User: The target is a bacterial GTP pyrophosphokinase: MSNLERAIILATRAHAGQIDRSGQPYILHPLRVMLKMSSEEARIVAVLHDVLEDTDVTAHDLAAEGFSEEIVEAVQAMSRQEDEDYEDFVLRAKQNSLARTVKMADIEDNMDPSRNVEPSEKDMERLSKYGKALDELMTETENAR
The starting design is an antibody Fv: VH: QVQLVQSGAEVKKPGSSVKVSCKASGGSVSKNPVSWVRQAPGQGLEWMGWIIIANDFTNYAQKFQGRVIITADESSNTAYMELNSLKSEDTAVYYCAKHNLEFDYDSEIYFPVGMDIWGQGTMVTVSS VL: DIVLTQTPLSLPVSLGDQASISCRSSQSLPKRKPQYSVHWYLQKPGQSPKLLIYKISDRFSGVPDRFSGSGSGTDFTLKISRVEAEDLGVYFCSQVNLNNRITFGAGTKLELK

Folding the sequences together gives this model.
Amino acid sequence: MSNLERAIILATRAHAGQIDRSGQPYILHPLRVMLKMSSEEARIVAVLHDVLEDTDVTAHDLAAEGFSEEIVEAVQAMSRQEDEDYEDFVLRAKQNSLARTVKMADIEDNMDPSRNVEPSEKDMERLSKYGKALDELMTETENAR
Amino acid sequence: QVQLVQSGAEVKKPGSSVKVSCKASGGSVSKNPVSWVRQAPGQGLEWMGWIIIANDFTNYAQKFQGRVIITADESSNTAYMELNSLKSEDTAVYYCAKHNLEFDYDSEIYFPVGMDIWGQGTMVTVSS
Amino acid sequence: DIVLTQTPLSLPVSLGDQASISCRSSQSLPKRKPQYSVHWYLQKPGQSPKLLIYKISDRFSGVPDRFSGSGSGTDFTLKISRVEAEDLGVYFCSQVNLNNRITFGAGTKLELK
Repeated sequence: MSNLERAIILATRAHAGQIDRSGQPYILHPLRVMLKMSSEEARIVAVLHDVLEDTDVTAHDLAAEGFSEEIVEAVQAMSRQEDEDYEDFVLRAKQNSLARTVKMADIEDNMDPSRNVEPSEKDMERLSKYGKALDELMTETENAR
Repeated sequence: QVQLVQSGAEVKKPGSSVKVSCKASGGSVSKNPVSWVRQAPGQGLEWMGWIIIANDFTNYAQKFQGRVIITADESSNTAYMELNSLKSEDTAVYYCAKHNLEFDYDSEIYFPVGMDIWGQGTMVTVSS
Repeated sequence: DIVLTQTPLSLPVSLGDQASISCRSSQSLPKRKPQYSVHWYLQKPGQSPKLLIYKISDRFSGVPDRFSGSGSGTDFTLKISRVEAEDLGVYFCSQVNLNNRITFGAGTKLELK
């Protein structure tokens, strides 16, 4: 059975050499998102949330490392599918409670003004897309009464 | 316009080390990766690694891991490449080159697009 | 690391010919993520390499429109529609992997017959 330390090690190795828009190590983003979480399961999903999309790590690799089916499914829900538009992706992530919680923090980190200095027109479009997604994720699930 | 000017040619004995400098002028390159690429006589290009001068973040080719040290001095806008334990096979022209970066909006990862500005090259000859 | 295989290694031409250079990668490169795609350089004798084409098909500033790039998956091509004397030299393909490590093809020498 795997744990948070093993997840951090895996993510750090998988993201090694990747850089963010500021020229800093990309791994700092998953780590910041992880630190916003309050449960171990959410922290594990947060630190792993980009490994399927942005590295050569597979869902099989995560299962072989000993992460539970619940964790692997949440990481898959965080990973955009080949022909999935962004709005559909956000709605799918919303349906998984771990992924929903992590996705909200992920979007907030990507929108951080300190990481979006002097935004271009494309940056403004991206930030607008993120704002709409965050609003959708914060909306209560229908029929929850 | 940015220019990259490298240190002069060197002749070295096997087993020694060489340190080549690459100074940027005409603008800052401190936030762009600066790569080192070598070319043995009559051969192709071989990427060795890169550095971001502003934060000393480095990335090395697997072949050179443990033998190459890439460093920078931000105050002089200069990158350095040191290659240790020289062999005759290390005889080559060593280039530095600046990358442009593009942002991938899906992954939020910034990556090198291409090396758009190159230094003049530094010939390093390793002979006994 | 991804291995890039260029063919041919030598391409003799007459001025005005069309030229075509192939670059094959050892792994499929993603189409949706052009940042992890093939770039092309030209090195003329005694000079540093110069960027020609990036992200498969985008011409760098100042590159004539007789240069075009195409391809997907493992197979990429640089074409010169009408070779001029200034086009002679060695052409290299290159790629950047997900960990920002770079490899080059062995080069293709474009030379007069």
How does it sit?

Reply: All structures and binding outcomes here come from computation, not measurement. Numbering is sequential along each chain; H: and L: mark the binder's heavy and light chains, and unprefixed residues are the target's.

CDR-H3 lies along the loop around I19 and reaches the helix bearing K122, R126 and Y130. H:E108 forms a salt bridge with R126, and H:D106 with R80. CDR-H2 and CDR-L3 also touch that loop, while CDR-L1 faces the acidic E53, D54 and E82.

User: Would you predict a stronger or weaker binder with H:F57P+H:I109Q+L:N99R?

Reply: Much stronger, as modelled, so this becomes the best design so far. H:I109 rested against Q18, Y26 and D54; glutamine stays against Q18 and Y26 and hydrogen-bonds to Q18 and D54, plausibly suiting this polar site better. H:P57 gives up the phenylalanine's contacts with G17, I19 and P25, and L:R99, like the asparagine, only grazes the target. No edit can be credited alone.

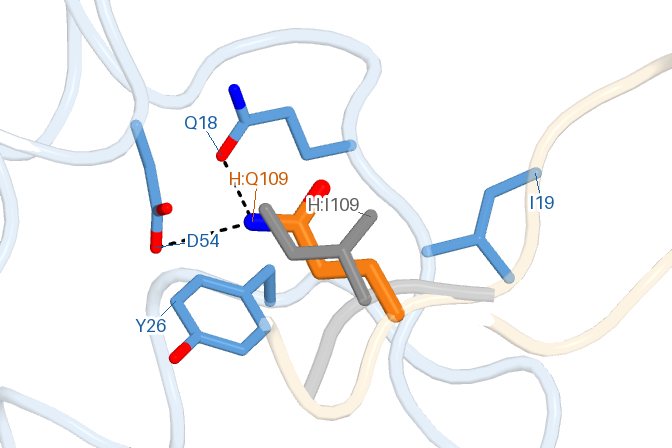
H:I109Q beside Q18, I19, Y26 and D54, with the old side chain gray, the new one orange and target residues blue. The close-ups each come from a single predicted structure, whose polar contacts are dashed; the text counts only contacts that most of the models share.

User: What's the predicted outcome of H:N59R+H:Y105W?

Reply: A reduction in predicted binding, so neither edit stays. H:N59 only brushed G17, whereas arginine bonds to the backbone of A16. Tryptophan at H:105 spreads across R21, K122, D123 and R126 but loses the tyrosine's hydrogen bond to D123. The bond from H:Q109 to Q18 also goes. Those polar losses may outweigh the added surface.

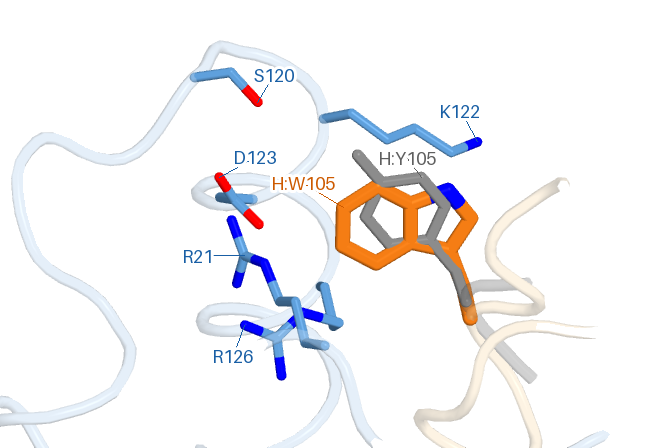
H:Y105W with R21, K122, D123 and R126.

User: Rate H:E108R as a modification to binding.

Reply: Harmful, the predictions say, so glutamate stays. It pairs with R126 and hydrogen-bonds to Y130. Arginine loses both, instead bonding to Y26, H29 and N110 and forming a salt bridge with D50. The new partners apparently don't compensate, suggesting that this spot beside R126 favors a negative charge.

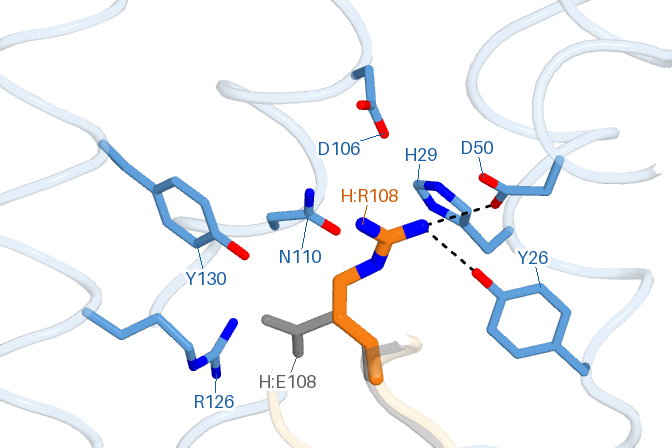
H:E108R among Y26, H29, D50, N110, R126 and Y130.

User: How does binding shift, if at all, with the L:R32E+L:R99L variant?

Reply: It is predicted to shift sharply downward, and both edits are dropped. L:R32 lay against the like-charged R80, but glutamate ends up near E82, another like charge. Leucine at L:99 only skims the surface, as arginine did. Repulsion from an acidic patch is a plausible cause, though the edits aren't separated.

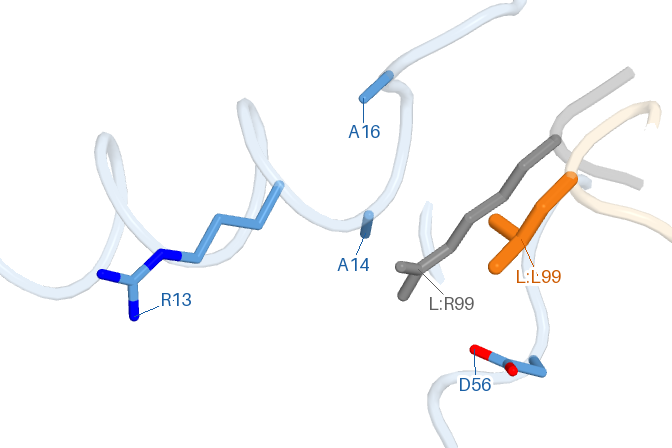
L:R99L near R13, A14, A16 and D56.

User: Would H:Y110F make a stronger or weaker binder?

Reply: Stronger, by prediction, and it becomes the best design so far. Both rings sit against I19 and R21, with the same backbone-to-backbone hydrogen bond to I19. The hydroxyl had no evident partner, and the only other change is L:R32 leaving R80, so the contacts don't clearly explain the gain.

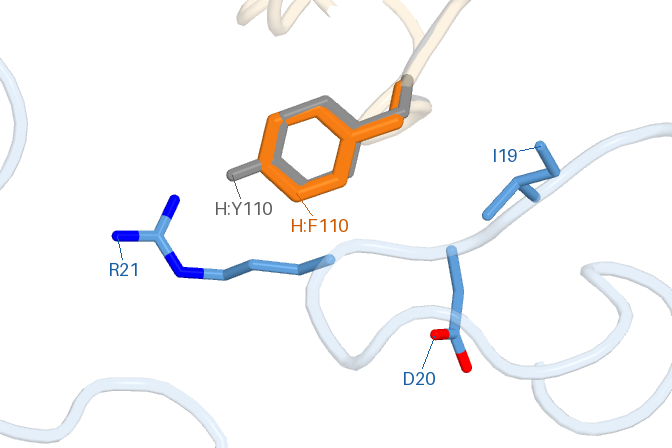
H:Y110F against I19, D20 and R21.

User: What's the binding outcome of L:Q35E+L:R99N?

Reply: A predicted improvement, and both edits carry forward. In the best design so far, L:R99 had settled into a salt bridge with D56 and a bond to the backbone of A14. The restored asparagine gives up the bridge but bonds to the backbones of A14 and A16, perhaps fitting that stretch more neatly. Neither residue at L:35 touches the target steadily, so its share is unknown.

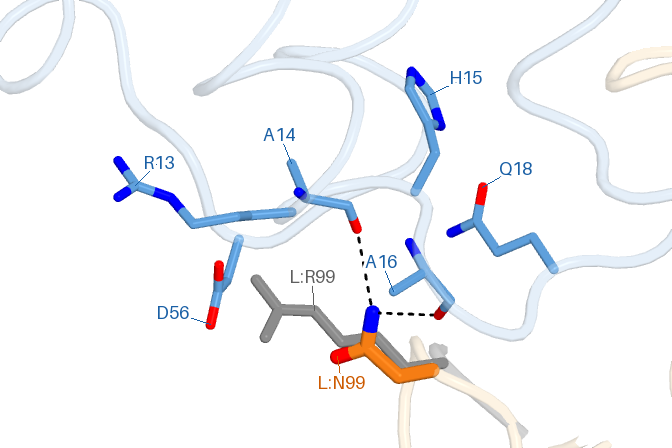
L:R99N beside A14, A16 and D56.

User: How would you rate H:N55L+H:D106P?

Reply: Very harmful to predicted binding; neither is kept. Leucine at H:55 touches G23 and Q24 but can't make the asparagine's hydrogen bond to Q24. Proline at H:106 removes the salt bridge with R80 and may also distort CDR-H3. Either loss could be responsible.

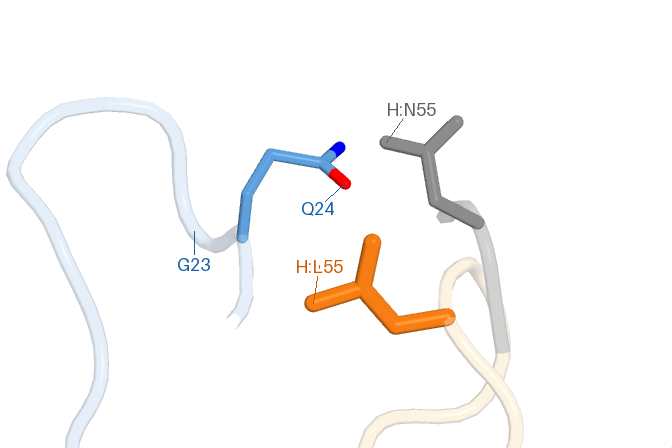
H:N55L next to G23 and Q24.

User: Does binding shift with H:F110Y?

Reply: It doesn't shift appreciably in the predictions, so phenylalanine stays. The backbone bond to I19 and the contacts with I19 and R21 are unchanged. Since this reverses an earlier gain at no clear cost, any preference between the rings is uncertain.

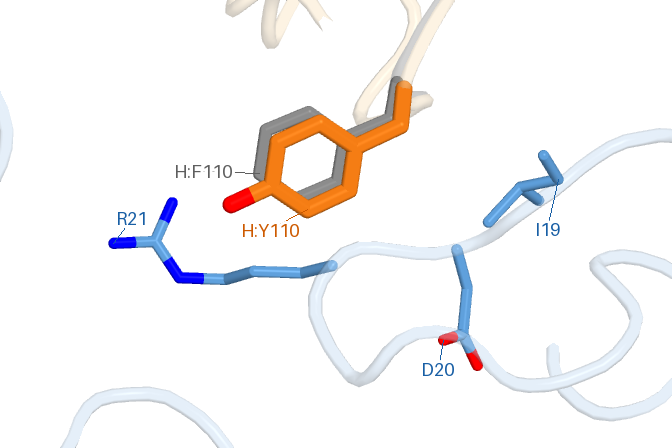
H:F110Y alongside I19, D20 and R21.

User: With H:I53M+L:R32S, would you call the binder stronger or weaker?

Reply: Neither; it is computed to be comparable, and the best design so far stands. H:53 has no lasting target contact either way. L:R32 now leans on E53, and serine bonds to that residue's backbone instead. A positive charge therefore seems dispensable at L:32.

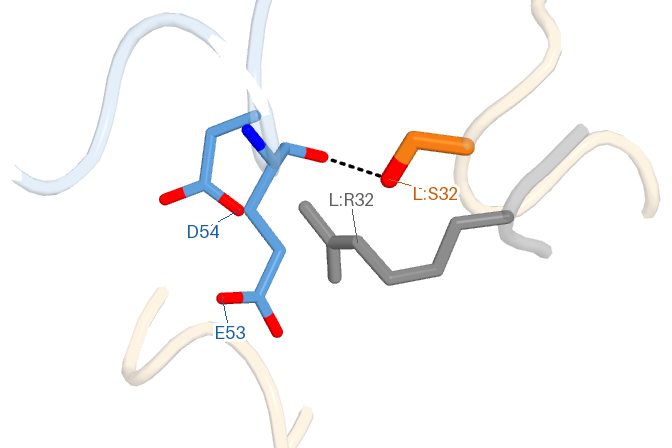
L:R32S near E53 and D54.

User: What outcome does H:F110P give?

Reply: A reduction in modelled binding, so it is set aside. Proline still touches I19 and R21, and adds D20, but it has no backbone NH and the hydrogen bond to I19 disappears. Losing that bond, the aromatic ring or both probably explains the drop, despite new bonds from L:K31 to the backbones of L52 and T55.

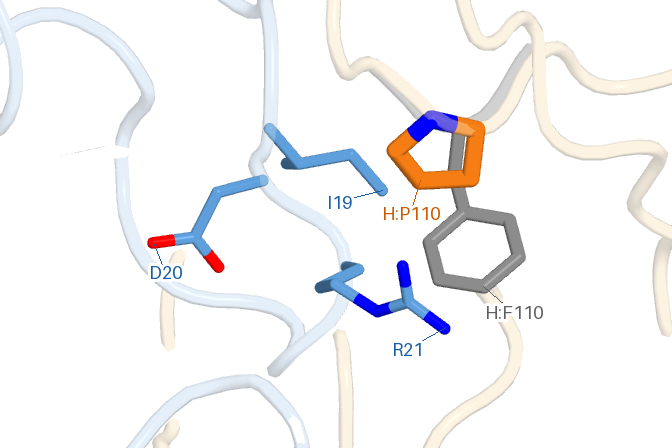
H:F110P with I19, D20 and R21.

User: Rate H:P57R+H:Y105W+H:Q109H.

Reply: Most likely harmful, going by the predictions; none is kept. H:P57 by now touches P25, and arginine adds G17 and a bond to the backbone of Q18. However, tryptophan again loses the bond to D123, and histidine at H:109 bonds to Q18 but no longer to D54. The salt bridge from H:D106 to R80 also goes, so the cause can't be narrowed to one edit.

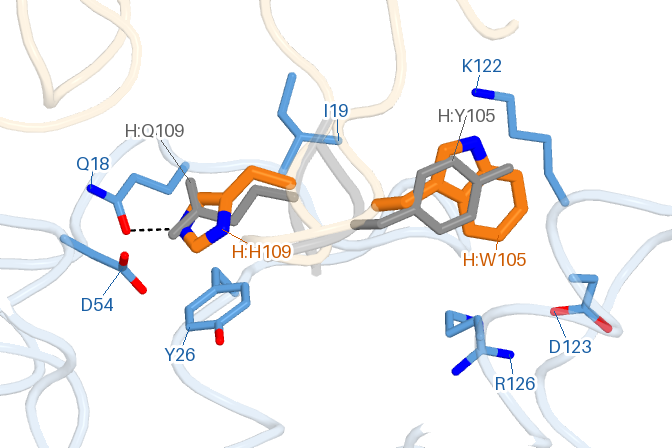
H:Y105W and H:Q109H with Q18, Y26, D54, K122, D123 and R126.

User: How does binding move, if at all, with H:D106E+H:F110Y?

Reply: Predicted binding stays about level, so the best design so far is unchanged. The longer glutamate still pairs with R80, and tyrosine keeps the phenylalanine's contacts. At H:106, charge seems to matter more than length.

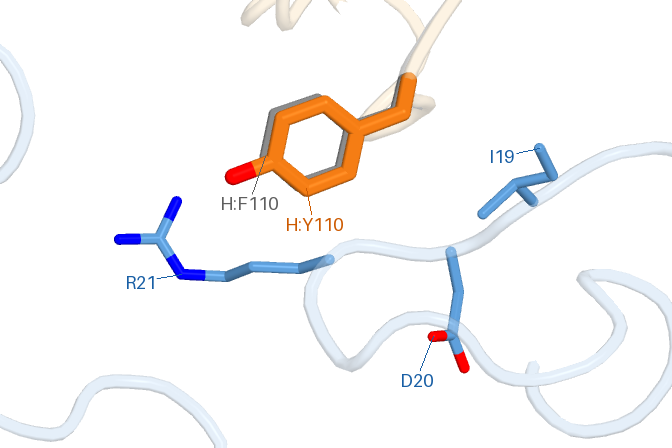
H:F110Y by I19, D20 and R21.

User: Would H:E108G+H:Q109L+L:L98R be stronger or weaker?

Reply: Weaker, as computed, and all are discarded. Glycine forfeits the salt bridges that H:E108 now makes with R21 and R126, along with its bond to Y130. Leucine fills the H:109 site without bonding to Q18 or D54. Arginine at L:98 gains a salt bridge with D56 but loses contact with T55 and the backbone bond to Q18. The heavy-chain losses fit the earlier variants, though none is isolated here.

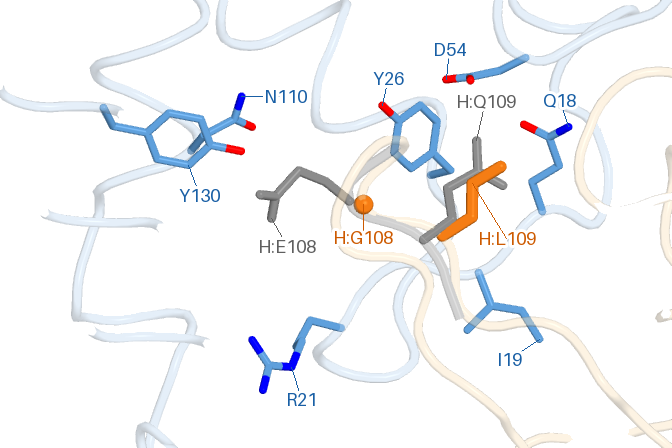
H:E108G and H:Q109L among Q18, R21, Y26, D54, N110 and Y130.

User: What's the binding outcome of L:L98Y?

Reply: No meaningful shift is predicted, so leucine stays. Tyrosine keeps the backbone bond to Q18 and the contacts with T55 and D56, and adds a hydrogen bond to D56. Meanwhile L:N99 loses its bonds to A14 and A16, which may cancel the benefit.

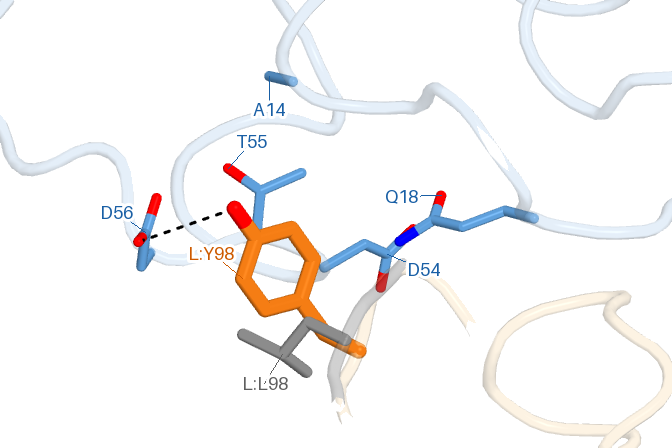
L:L98Y beside Q18, T55 and D56.

User: Which design is best overall?

Reply: The one carrying H:F57P+H:I109Q+H:Y110F+L:Q35E, with L:N99 back as it began. It is predicted to bind far better than the start, and its modelled interface is confident.

Its sequence is: VH: QVQLVQSGAEVKKPGSSVKVSCKASGGSVSKNPVSWVRQAPGQGLEWMGWIIIANDPTNYAQKFQGRVIITADESSNTAYMELNSLKSEDTAVYYCAKHNLEFDYDSEQFFPVGMDIWGQGTMVTVSS VL: DIVLTQTPLSLPVSLGDQASISCRSSQSLPKRKPEYSVHWYLQKPGQSPKLLIYKISDRFSGVPDRFSGSGSGTDFTLKISRVEAEDLGVYFCSQVNLNNRITFGAGTKLELK

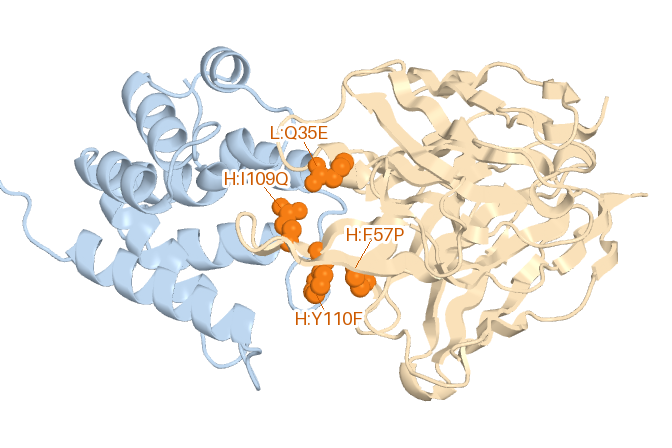
The whole final complex, target pale blue and binder pale orange, with side chains that differ from the start as orange spheres.

User: What does this target want from a binder?

Reply: The predictions favor a CDR-H3 with well-matched polar partners. The clearest single-edit evidence supports glutamate at H:108, facing R21, R126 and Y130, and phenylalanine or tyrosine at H:110, with its backbone bonded to I19. Combined edits point to glutamine at H:109 for Q18 and D54, either acid at H:106 for R80, and tyrosine at H:105 for D123. Around that core, they favor asparagine at H:55 for Q24 and at L:99 for the A14 and A16 backbones, with leucine or tyrosine at L:98.

They disfavor arginine at H:108 and proline at H:110 and, less certainly, proline at H:106, tryptophan at H:105 and an acid at L:32. Extra contacts elsewhere are not expected to repay the loss of a central salt bridge or hydrogen bond.